# Fitting a minibinder to a Clostridium acetyltransferase

How can a small helical protein satisfy a surface where oily side chains, opposite charges and backbone groups lie close together? That is the problem posed by this site on the 30S ribosomal protein S5 alanine N-acetyltransferase from Clostridium. The 68-residue binder meets it mainly with its second and third helices. Every structure and every effect on binding described here is computed, not measured.

Target sequence: MKSTYETERLVLTILDENDSDKVVDYVVRNREFFSQVEPQREDEFYTVDFQTEELRGDFKYIQDRIFLRLWVFNKGNYDKIVGKVTVYNIVPYAFLSCHIGYKSDKDVASKGIMTESVKAGIKIMFEGYGMHRIEAYALPNNKASIRVLEKLGFIYEGMANKFLEVNGKWEDHLHYALINE

Starting binder: MELTKAEIVERLSGEPNGLRSLALYYVLFKVENRHPDGIVPEEEYEKIFRIAKASALEILLESNVSGR

A model of the two together, with the target as the first chain:
């Protein structure tokens, strides 16, 4: 069963294994764009069978409330994914914390789509999951991502030195958090 | 050689840092999907781990890949 959230311009929804063609379109269209930062994926990643398996796994863990992945569409165009919001490291009582990541589409102009999408994710996690704290990371030179976090009221907490290996190099990341007040 | 879910969790518990948590999550994803009985040939585990690591890195890098 799908769970769907609407914003002013967008629909954010959980997808299941029957939606793999939409995900294949998204990852194929953006293959070159994503490979600028992310590890290259093998050819099987870009197949319906692979993405069917990914969606089946996602759906299971979303139902277990360990993980949330919302696929983003423009209202009126439910065939073309324009982004993705992922909530991970969901830690229960005592911490009530999670991390949020987001990914756009090569053809989406800077029109606040990711800000609107992440805002919806924040609301779901604060109101639906009862989270107290949401964390996010960004490379220091990624002004677009930093601007999304700042617009949404995330507070800079410090540099995570040599946080993540990107293409063979350990990269510093800026650490941000948003508190549910 | 075959691995149980418990043996896989033990192997992943030796991974340091935040990648460990995401890698564990993604490996268990694949194990439960592909091998619901929890018994995994070692060469299949190695493939699953490689795929899961790439998926975990994707999530960690998501905020760094955005449109104009």
């Amino acid at each position: 069963m799908k769970s769907t959230y609407e914003t002013e311009r967008l629909v954010l929804t959980i997808l299941d294994e029957n939606d793999s063609d939409k995900v294949v379109d998204y990852v194929v269209r953006n293959r070159e764009f994503f490979s600028q930062v992310e590890p290259q994926r093998e050819d099987e990643f870009y197949t319906v069978d692979f993405q069917t398996e990914e969606l089946r796994g996602d759906f299971k863990y979303i139902q277990d409330r360990i993980f949330l992945r919302l696929w983003v569409f423009n209202k009126g165009n439910y065939d073309k994914i324009v982004g993705k919001v992922t909530v991970y490291n969901i830690v229960p009582y005592a911490f009530l914390s999670c991390h949020i990541g987001y990914k756009s589409d090569k053809d989406v102009a800077s029109k606040g789509i990711m800000t609107e999408s992440v805002k919806a994710g924040i609301k779901i996690m604060f109101e639906g999951y009862g989270m107290h704290r949401i964390e996010a990371y960004a490379l220091p030179n990624n002004k677009a991502s930093i601007r999304v976090l700042e617009k949404l009221g995330f507070i800079y907490e410090g540099m995570a030195n040599k946080f993540l290996e990107v293409n063979g190099k350990w990269e510093d990341h800026l650490h941000y958090a948003l508190i549910n007040e | 050689m075959e691995l149980t879910k418990a043996e896989i969790v033990e192997r992943l518990s030796g991974e340091p840092n935040g990648l460990r948590s995401l890698a564990l999550y993604y490996v268990l994803f694949k194990v439960e999907n592909r091998h619901p009985d929890g018994i995994v040939p070692e060469e299949e585990y190695e493939k699953i781990f490689r795929i899961a690591k790439a998926s975990a890195l994707e999530i960690l890098l998501e905020s760094n890949v955005s449109g104009r």

Each trial alters the working design, meaning the best binder so far. Substitutions are always in the binder.

## Trial 1

Leu22 in helix 2 rests on target Tyr88, while Asn64 in helix 3 hydrogen-bonds to target Leu139, Asn142 and His173. Does p.Leu22Tyr + p.Asn64Ser favour predicted binding or disfavour it?

Result: Neither, it seems, and the working design stays. Tyr22 lies against target Tyr61 and Phe67 instead, while Ser64 only grazes Asn142 and Ser145. New contacts, including binder Tyr26 with target Glu54, may offset the lost hydrogen bonds.

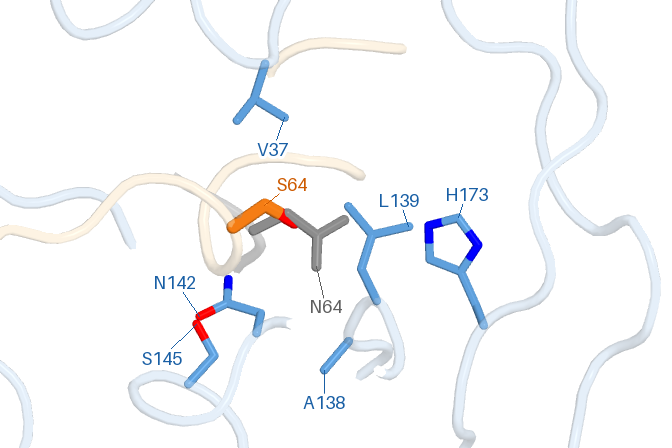
The p.Asn64Ser site near target Leu139, Asn142 and His173, with the old side chain gray, the new one orange and target residues blue. The close-ups each come from a single predicted structure, whose polar contacts are dashed; some don't hold up in repeat predictions, and the text doesn't count them.

## Trial 2

Ser63 in helix 3 lies against target Tyr102, and its backbone bonds to Tyr102, Asn142 and Ser145. Does p.Ser63Asn make the modelled binder stickier?

Result: Yes, stickier, and Asn63 is carried forward. It hydrogen-bonds to the backbone of target Ile100, Tyr102 and Tyr137. The longer amide side chain probably reaches backbone groups that serine cannot.

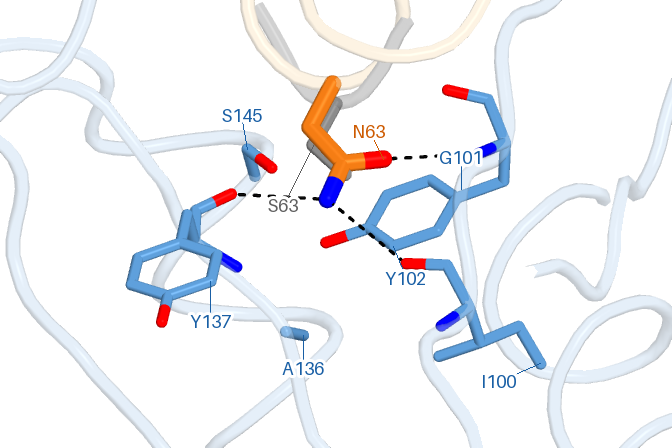
The p.Ser63Asn site with target Ile100, Tyr102 and Tyr137.

## Trial 3

Leu22 touches target Tyr88, and Ile51 in helix 3 touches target Phe50. Is p.Leu22Ile + p.Ile51Leu likely to strengthen predicted binding?

Result: Yes, likely, and both enter the working design. Each keeps its aromatic partner, so the contacts do not explain the gain. A subtly better fit is possible, but neither substitution can be credited alone.

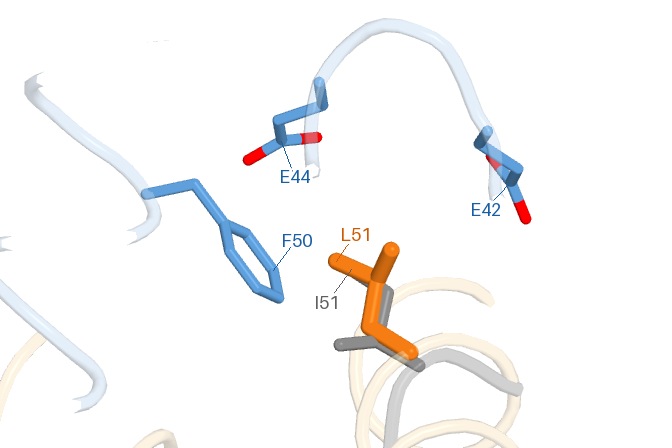
The p.Ile51Leu site with target Glu42, Glu44 and Phe50.

## Trial 4

Tyr25 in helix 2 leans on target Tyr61 and bonds to it through its own backbone. Is p.Tyr25Gln bad news for predicted binding?

Result: No, neither good nor bad, so Tyr25 stays. Glutamine keeps both interactions, suggesting that they do not require an aromatic ring at this position.

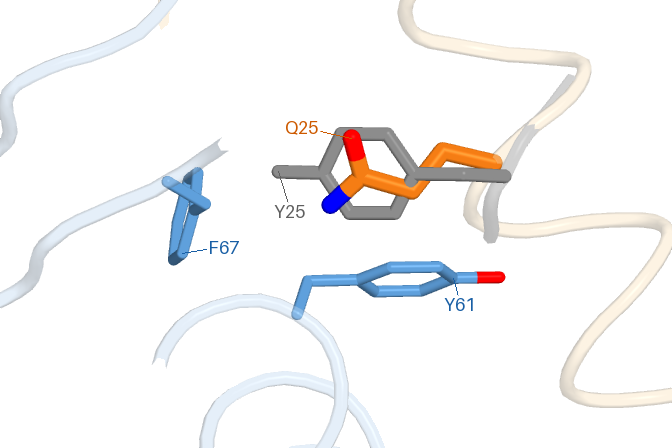
The p.Tyr25Gln site with target Tyr61 and Phe67.

## Trial 5

Phe29 in helix 2 covers target Glu53, Arg56, Gly57, Lys60 and Tyr61. Is predicted binding preserved in the p.Phe29Trp variant?

Result: Yes, essentially preserved, and the working design is unchanged. Tryptophan covers the same patch and adds a hydrogen bond to the backbone of target Glu53, with no clear benefit. Either ring seems to suit the space over Gly57, which has no side chain.

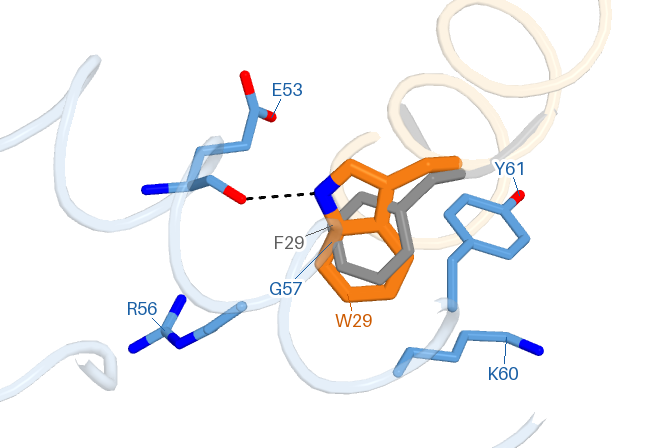
The p.Phe29Trp site with target Glu53, Arg56, Gly57, Lys60 and Tyr61.

## Trial 6

Gly18 in helix 2 has no lasting contact with the target, while Phe29 still covers the patch around target Gly57. Should we expect p.Gly18Gln + p.Phe29Trp to boost binding?

Result: Yes, a boost is predicted, and both are kept. Gln18 hydrogen-bonds to target Asn89 and Tyr137 and rests on Phe163, while binder Pro16 now meets target Trp170. Since Trp29 alone changes little, Gln18 is the probable source of the gain, perhaps by widening the interface.

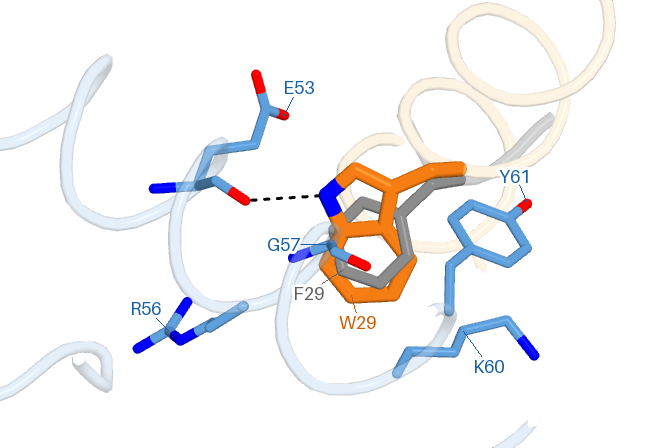
The p.Phe29Trp half of this pair, with target Glu53, Gly57 and Tyr61.

## Trial 7

In helix 3, Ser55 hydrogen-bonds to target Arg41 and Glu54, and Leu61 nestles against target Glu38, Leu164 and Val166. Does p.Ser55Asp + p.Leu61His favour predicted binding or disfavour it?

Result: It strongly disfavours it, and neither is kept. Asp55 forms a salt bridge with target Arg41 but sits near the like charge of Glu54. His61 trades target Glu38 and Val166 for Leu139 and His173. Repulsion or the repositioned side chain could be responsible.

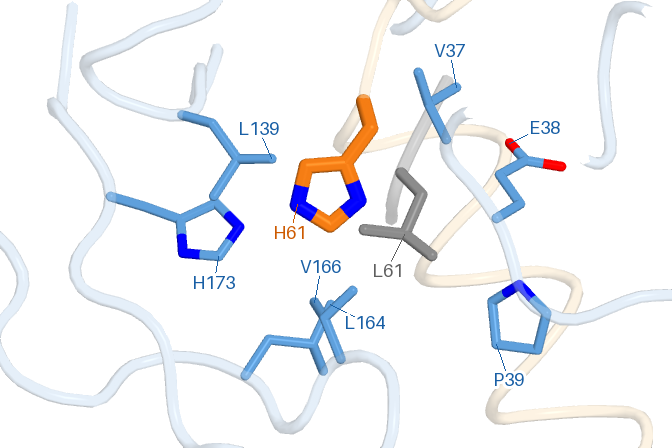
The p.Leu61His site with target Glu38, Leu139, Leu164, Val166 and His173.

## Trial 8

Arg34 in helix 2 forms salt bridges with target Glu44 and Glu53, while Ser66, in the final loop, just brushes target Ser104. Does p.Arg34Thr + p.Ser66Ile make the modelled binder stickier?

Result: No, far less sticky, and the pair is dropped. The variant cannot be placed reliably on the target, so its contacts are unknown. Losing a positive charge between two glutamates is a plausible cause, though the bulkier Ile66 may also matter.

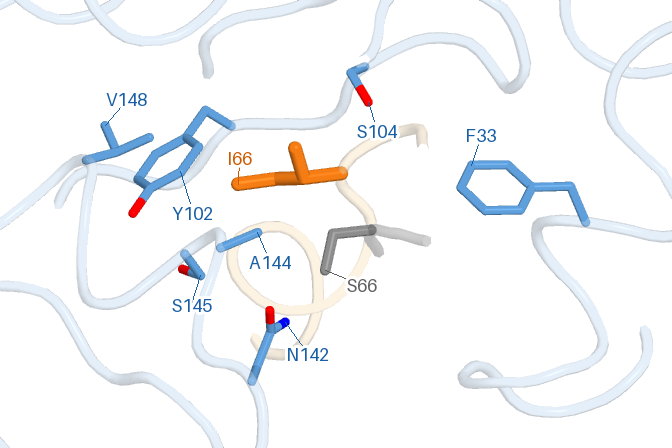
The p.Ser66Ile site with target Ser104, Asn142 and Ser145.

## Trial 9

Trp29 covers the patch around target Gly57 and bonds to the Glu53 backbone, while Leu51 rests on target Phe50. Is p.Trp29Tyr + p.Leu51Glu likely to strengthen predicted binding?

Result: No, it probably weakens it, so the working design stands. Tyr29 loses that bond and its contact with target Lys60. Glu51 still touches target Phe50 but brings negative charge close to Glu44 and Glu53. Because phenylalanine also manages without the bond, repulsion at position 51 is the likelier explanation, though it is not isolated.

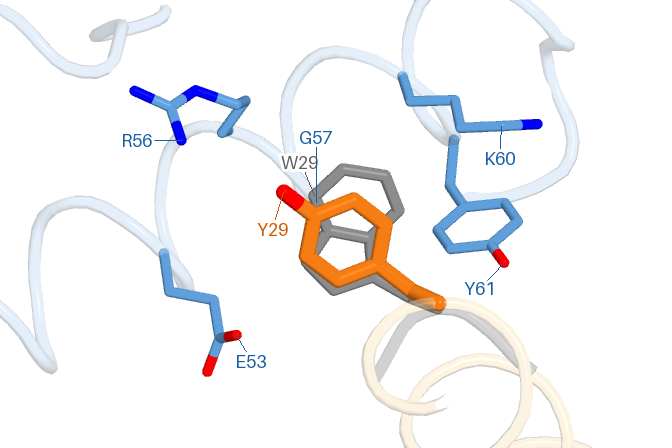
The p.Trp29Tyr site with target Glu53, Gly57, Lys60 and Tyr61.

## Trial 10

Ser55 bridges target Arg41 and Glu54 with hydrogen bonds. Is p.Ser55Lys bad news for predicted binding?

Result: Yes, it is bad news, and Ser55 stays. Lysine forms salt bridges with target Glu54 and Asp58, but loses the bond to Arg41 and approaches positively charged Arg69. As with aspartate, a charge here attracts one neighbour and repels another, which may be why neutral serine fares better.

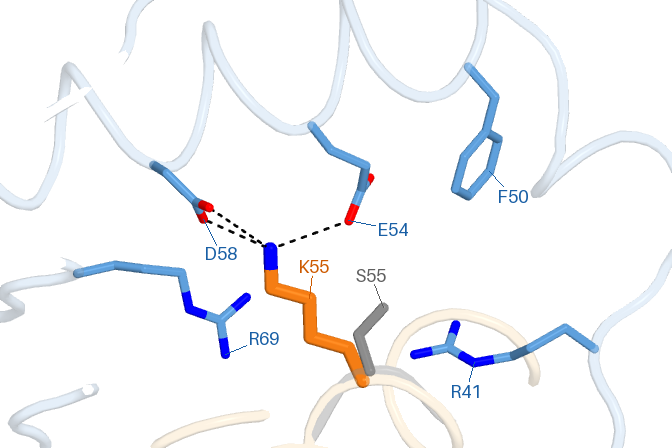
The p.Ser55Lys site with target Arg41, Glu54, Asp58 and Arg69.

## Trial 11

Asn33 in helix 2 hydrogen-bonds to target Glu53, and Leu61 touches target Glu38, Leu164 and Val166. Is predicted binding preserved in the p.Asn33Tyr + p.Leu61Gln variant?

Result: Preserved and improved, so both join the working design. Tyr33 lies across target Glu53 and Arg56. Gln61 keeps target Glu38 and Leu164 and adds a hydrogen bond to the Glu165 backbone. Either the broad ring or the flexible amide could supply the gain, which comes despite binder Gln18 losing its bond to target Asn89.

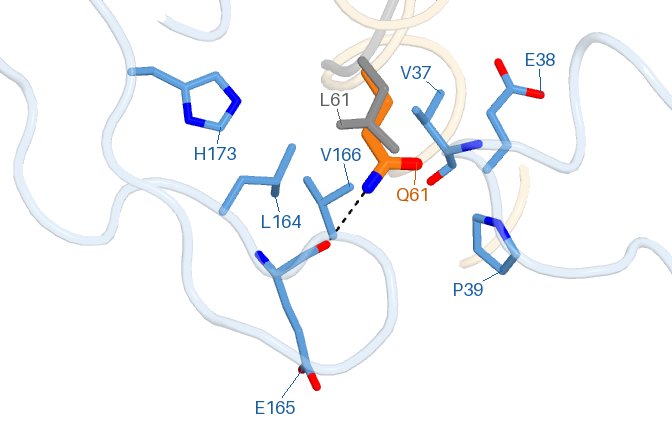
The p.Leu61Gln site with target Glu38, Leu164, Glu165 and Val166.

## Trial 12

Leu57 in helix 3 contacts target Pro39 and Leu164, while Asn64 bonds to target Leu139, Asn142 and His173. Should we expect p.Leu57Met + p.Asn64Gly to boost binding?

Result: No, expect a steep decline, and neither is kept. Met57 loses target Pro39, and Gly64 retains only its backbone bond to target Asn142. The Ser64 variant gives up the same side-chain bonds without obvious cost, so their loss is probably not the whole story. Glycine may loosen the end of the helix, or methionine may fit poorly.

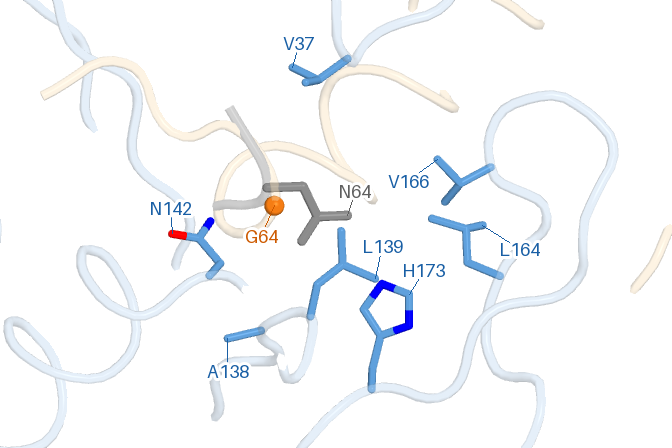
The p.Asn64Gly site with target Leu139, Asn142 and His173.

## Trial 13

Leu28 in helix 2 makes only glancing contact with target Tyr61. Does p.Leu28Tyr favour predicted binding or disfavour it?

Result: Neither, it seems, and Leu28 stays. Tyrosine makes the same faint contact, suggesting that this position is too peripheral for a larger side chain to help.

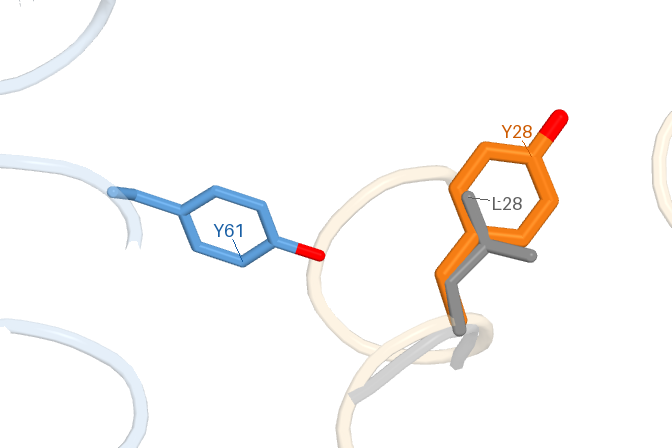
The p.Leu28Tyr site with target Tyr61.

## Trial 14

Ile22 rests on target Tyr88. Glu62 in helix 3 forms a salt bridge with target Lys84, hydrogen-bonds to Thr86, and touches Gly101 and Lys103. Does p.Ile22Asp + p.Glu62Pro make the modelled binder stickier?

Result: No, much less sticky, and both are discarded. The binder shifts on the target, and Asp22 scarcely reaches target Tyr88. Pro62 moves to target Tyr102, Asn142 and Ser145, abandoning Lys84 and Thr86. Lost packing, the lost salt bridge and proline's tendency to disrupt helices could all contribute.

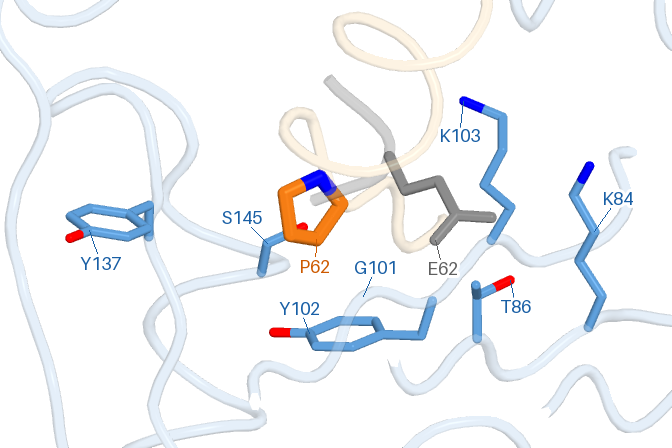
The p.Glu62Pro site with target Lys84, Thr86, Tyr102 and Lys103.

## Trial 15

Glu32 in helix 2 hardly reaches target Lys60, while Asn63 bonds to the backbone of target Tyr102 and Tyr137. Is p.Glu32Asp + p.Asn63Ile likely to strengthen predicted binding?

Result: No, it probably weakens it greatly, so the working design stands. Asp32 has no lasting contact. Ile63 touches target Val37 and Ser145 and keeps a backbone bond to Tyr102, but its side chain cannot hydrogen-bond. That is the likelier cause, given asparagine's advantage over serine, although the pair is not separated.

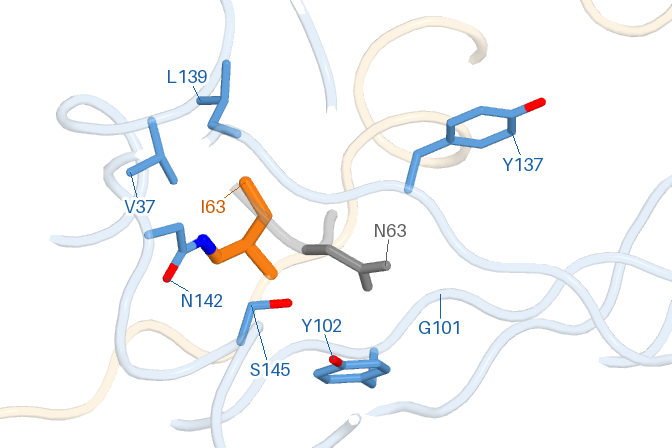
The p.Asn63Ile site with target Val37, Tyr102, Tyr137 and Ser145.

## Trial 16

Glu32 sits at the fringe near target Lys60. Glu58 in helix 3 forms salt bridges with target Arg69, Lys84 and Lys103, despite lying near Glu38. Is p.Glu32Met + p.Glu58Gln bad news for predicted binding?

Result: Yes, very bad news, and neither is kept. No trustworthy arrangement of the complex emerges. Removing the negative charge from that basic cluster is the most plausible cause, though an effect of Met32 cannot be excluded.

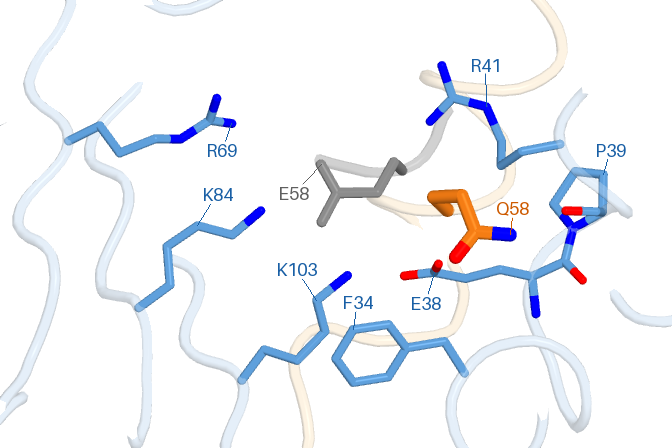
The p.Glu58Gln variant laid onto the working design's pose, with target Glu38, Arg69, Lys84 and Lys103.

## What this target wants from a binder

The best design comes from trial 11 and is predicted to bind far better than the start, with a confidently modelled interface. It carries p.Gly18Gln + p.Leu22Ile + p.Phe29Trp + p.Asn33Tyr + p.Ile51Leu + p.Leu61Gln + p.Ser63Asn.

Final binder: MELTKAEIVERLSGEPNQLRSIALYYVLWKVEYRHPDGIVPEEEYEKIFRLAKASALEILQENNVSGR

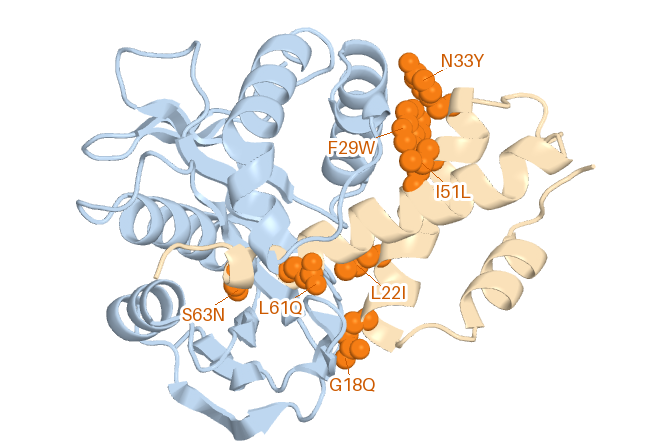
The whole final complex, with the target pale blue, the binder pale orange and side chains that differ from the start as orange spheres.

The predictions favour a third helix that combines precise polar contacts with hydrophobic packing. The clearest preference is binder Asn63, whose amide meets the target's backbone. Acidic binder residues at 58 and 62 face the basic cluster around target Lys84, and small, neutral Ser55 fits between opposite charges. Binder Leu51, Leu57, Ile59 and Leu60 cover nonpolar surface that includes target Phe50, Tyr88 and Leu164, while Gln61 reaches the target's Glu165 backbone.

In helix 2, the predictions favour glutamine at 18, a hydrophobic side chain at 22, aromatic rings at 29 and 33, and Arg34 facing the target's glutamates. Positions 25 and 28 tolerate the substitutions tried.

The predictions argue against lysine at 55. Less certainly, because these changes come in pairs, they also argue against acids at 22, 51 or 55, removing the charge at 34 or 58, histidine at 61, proline at 62, isoleucine at 63 and glycine at 64.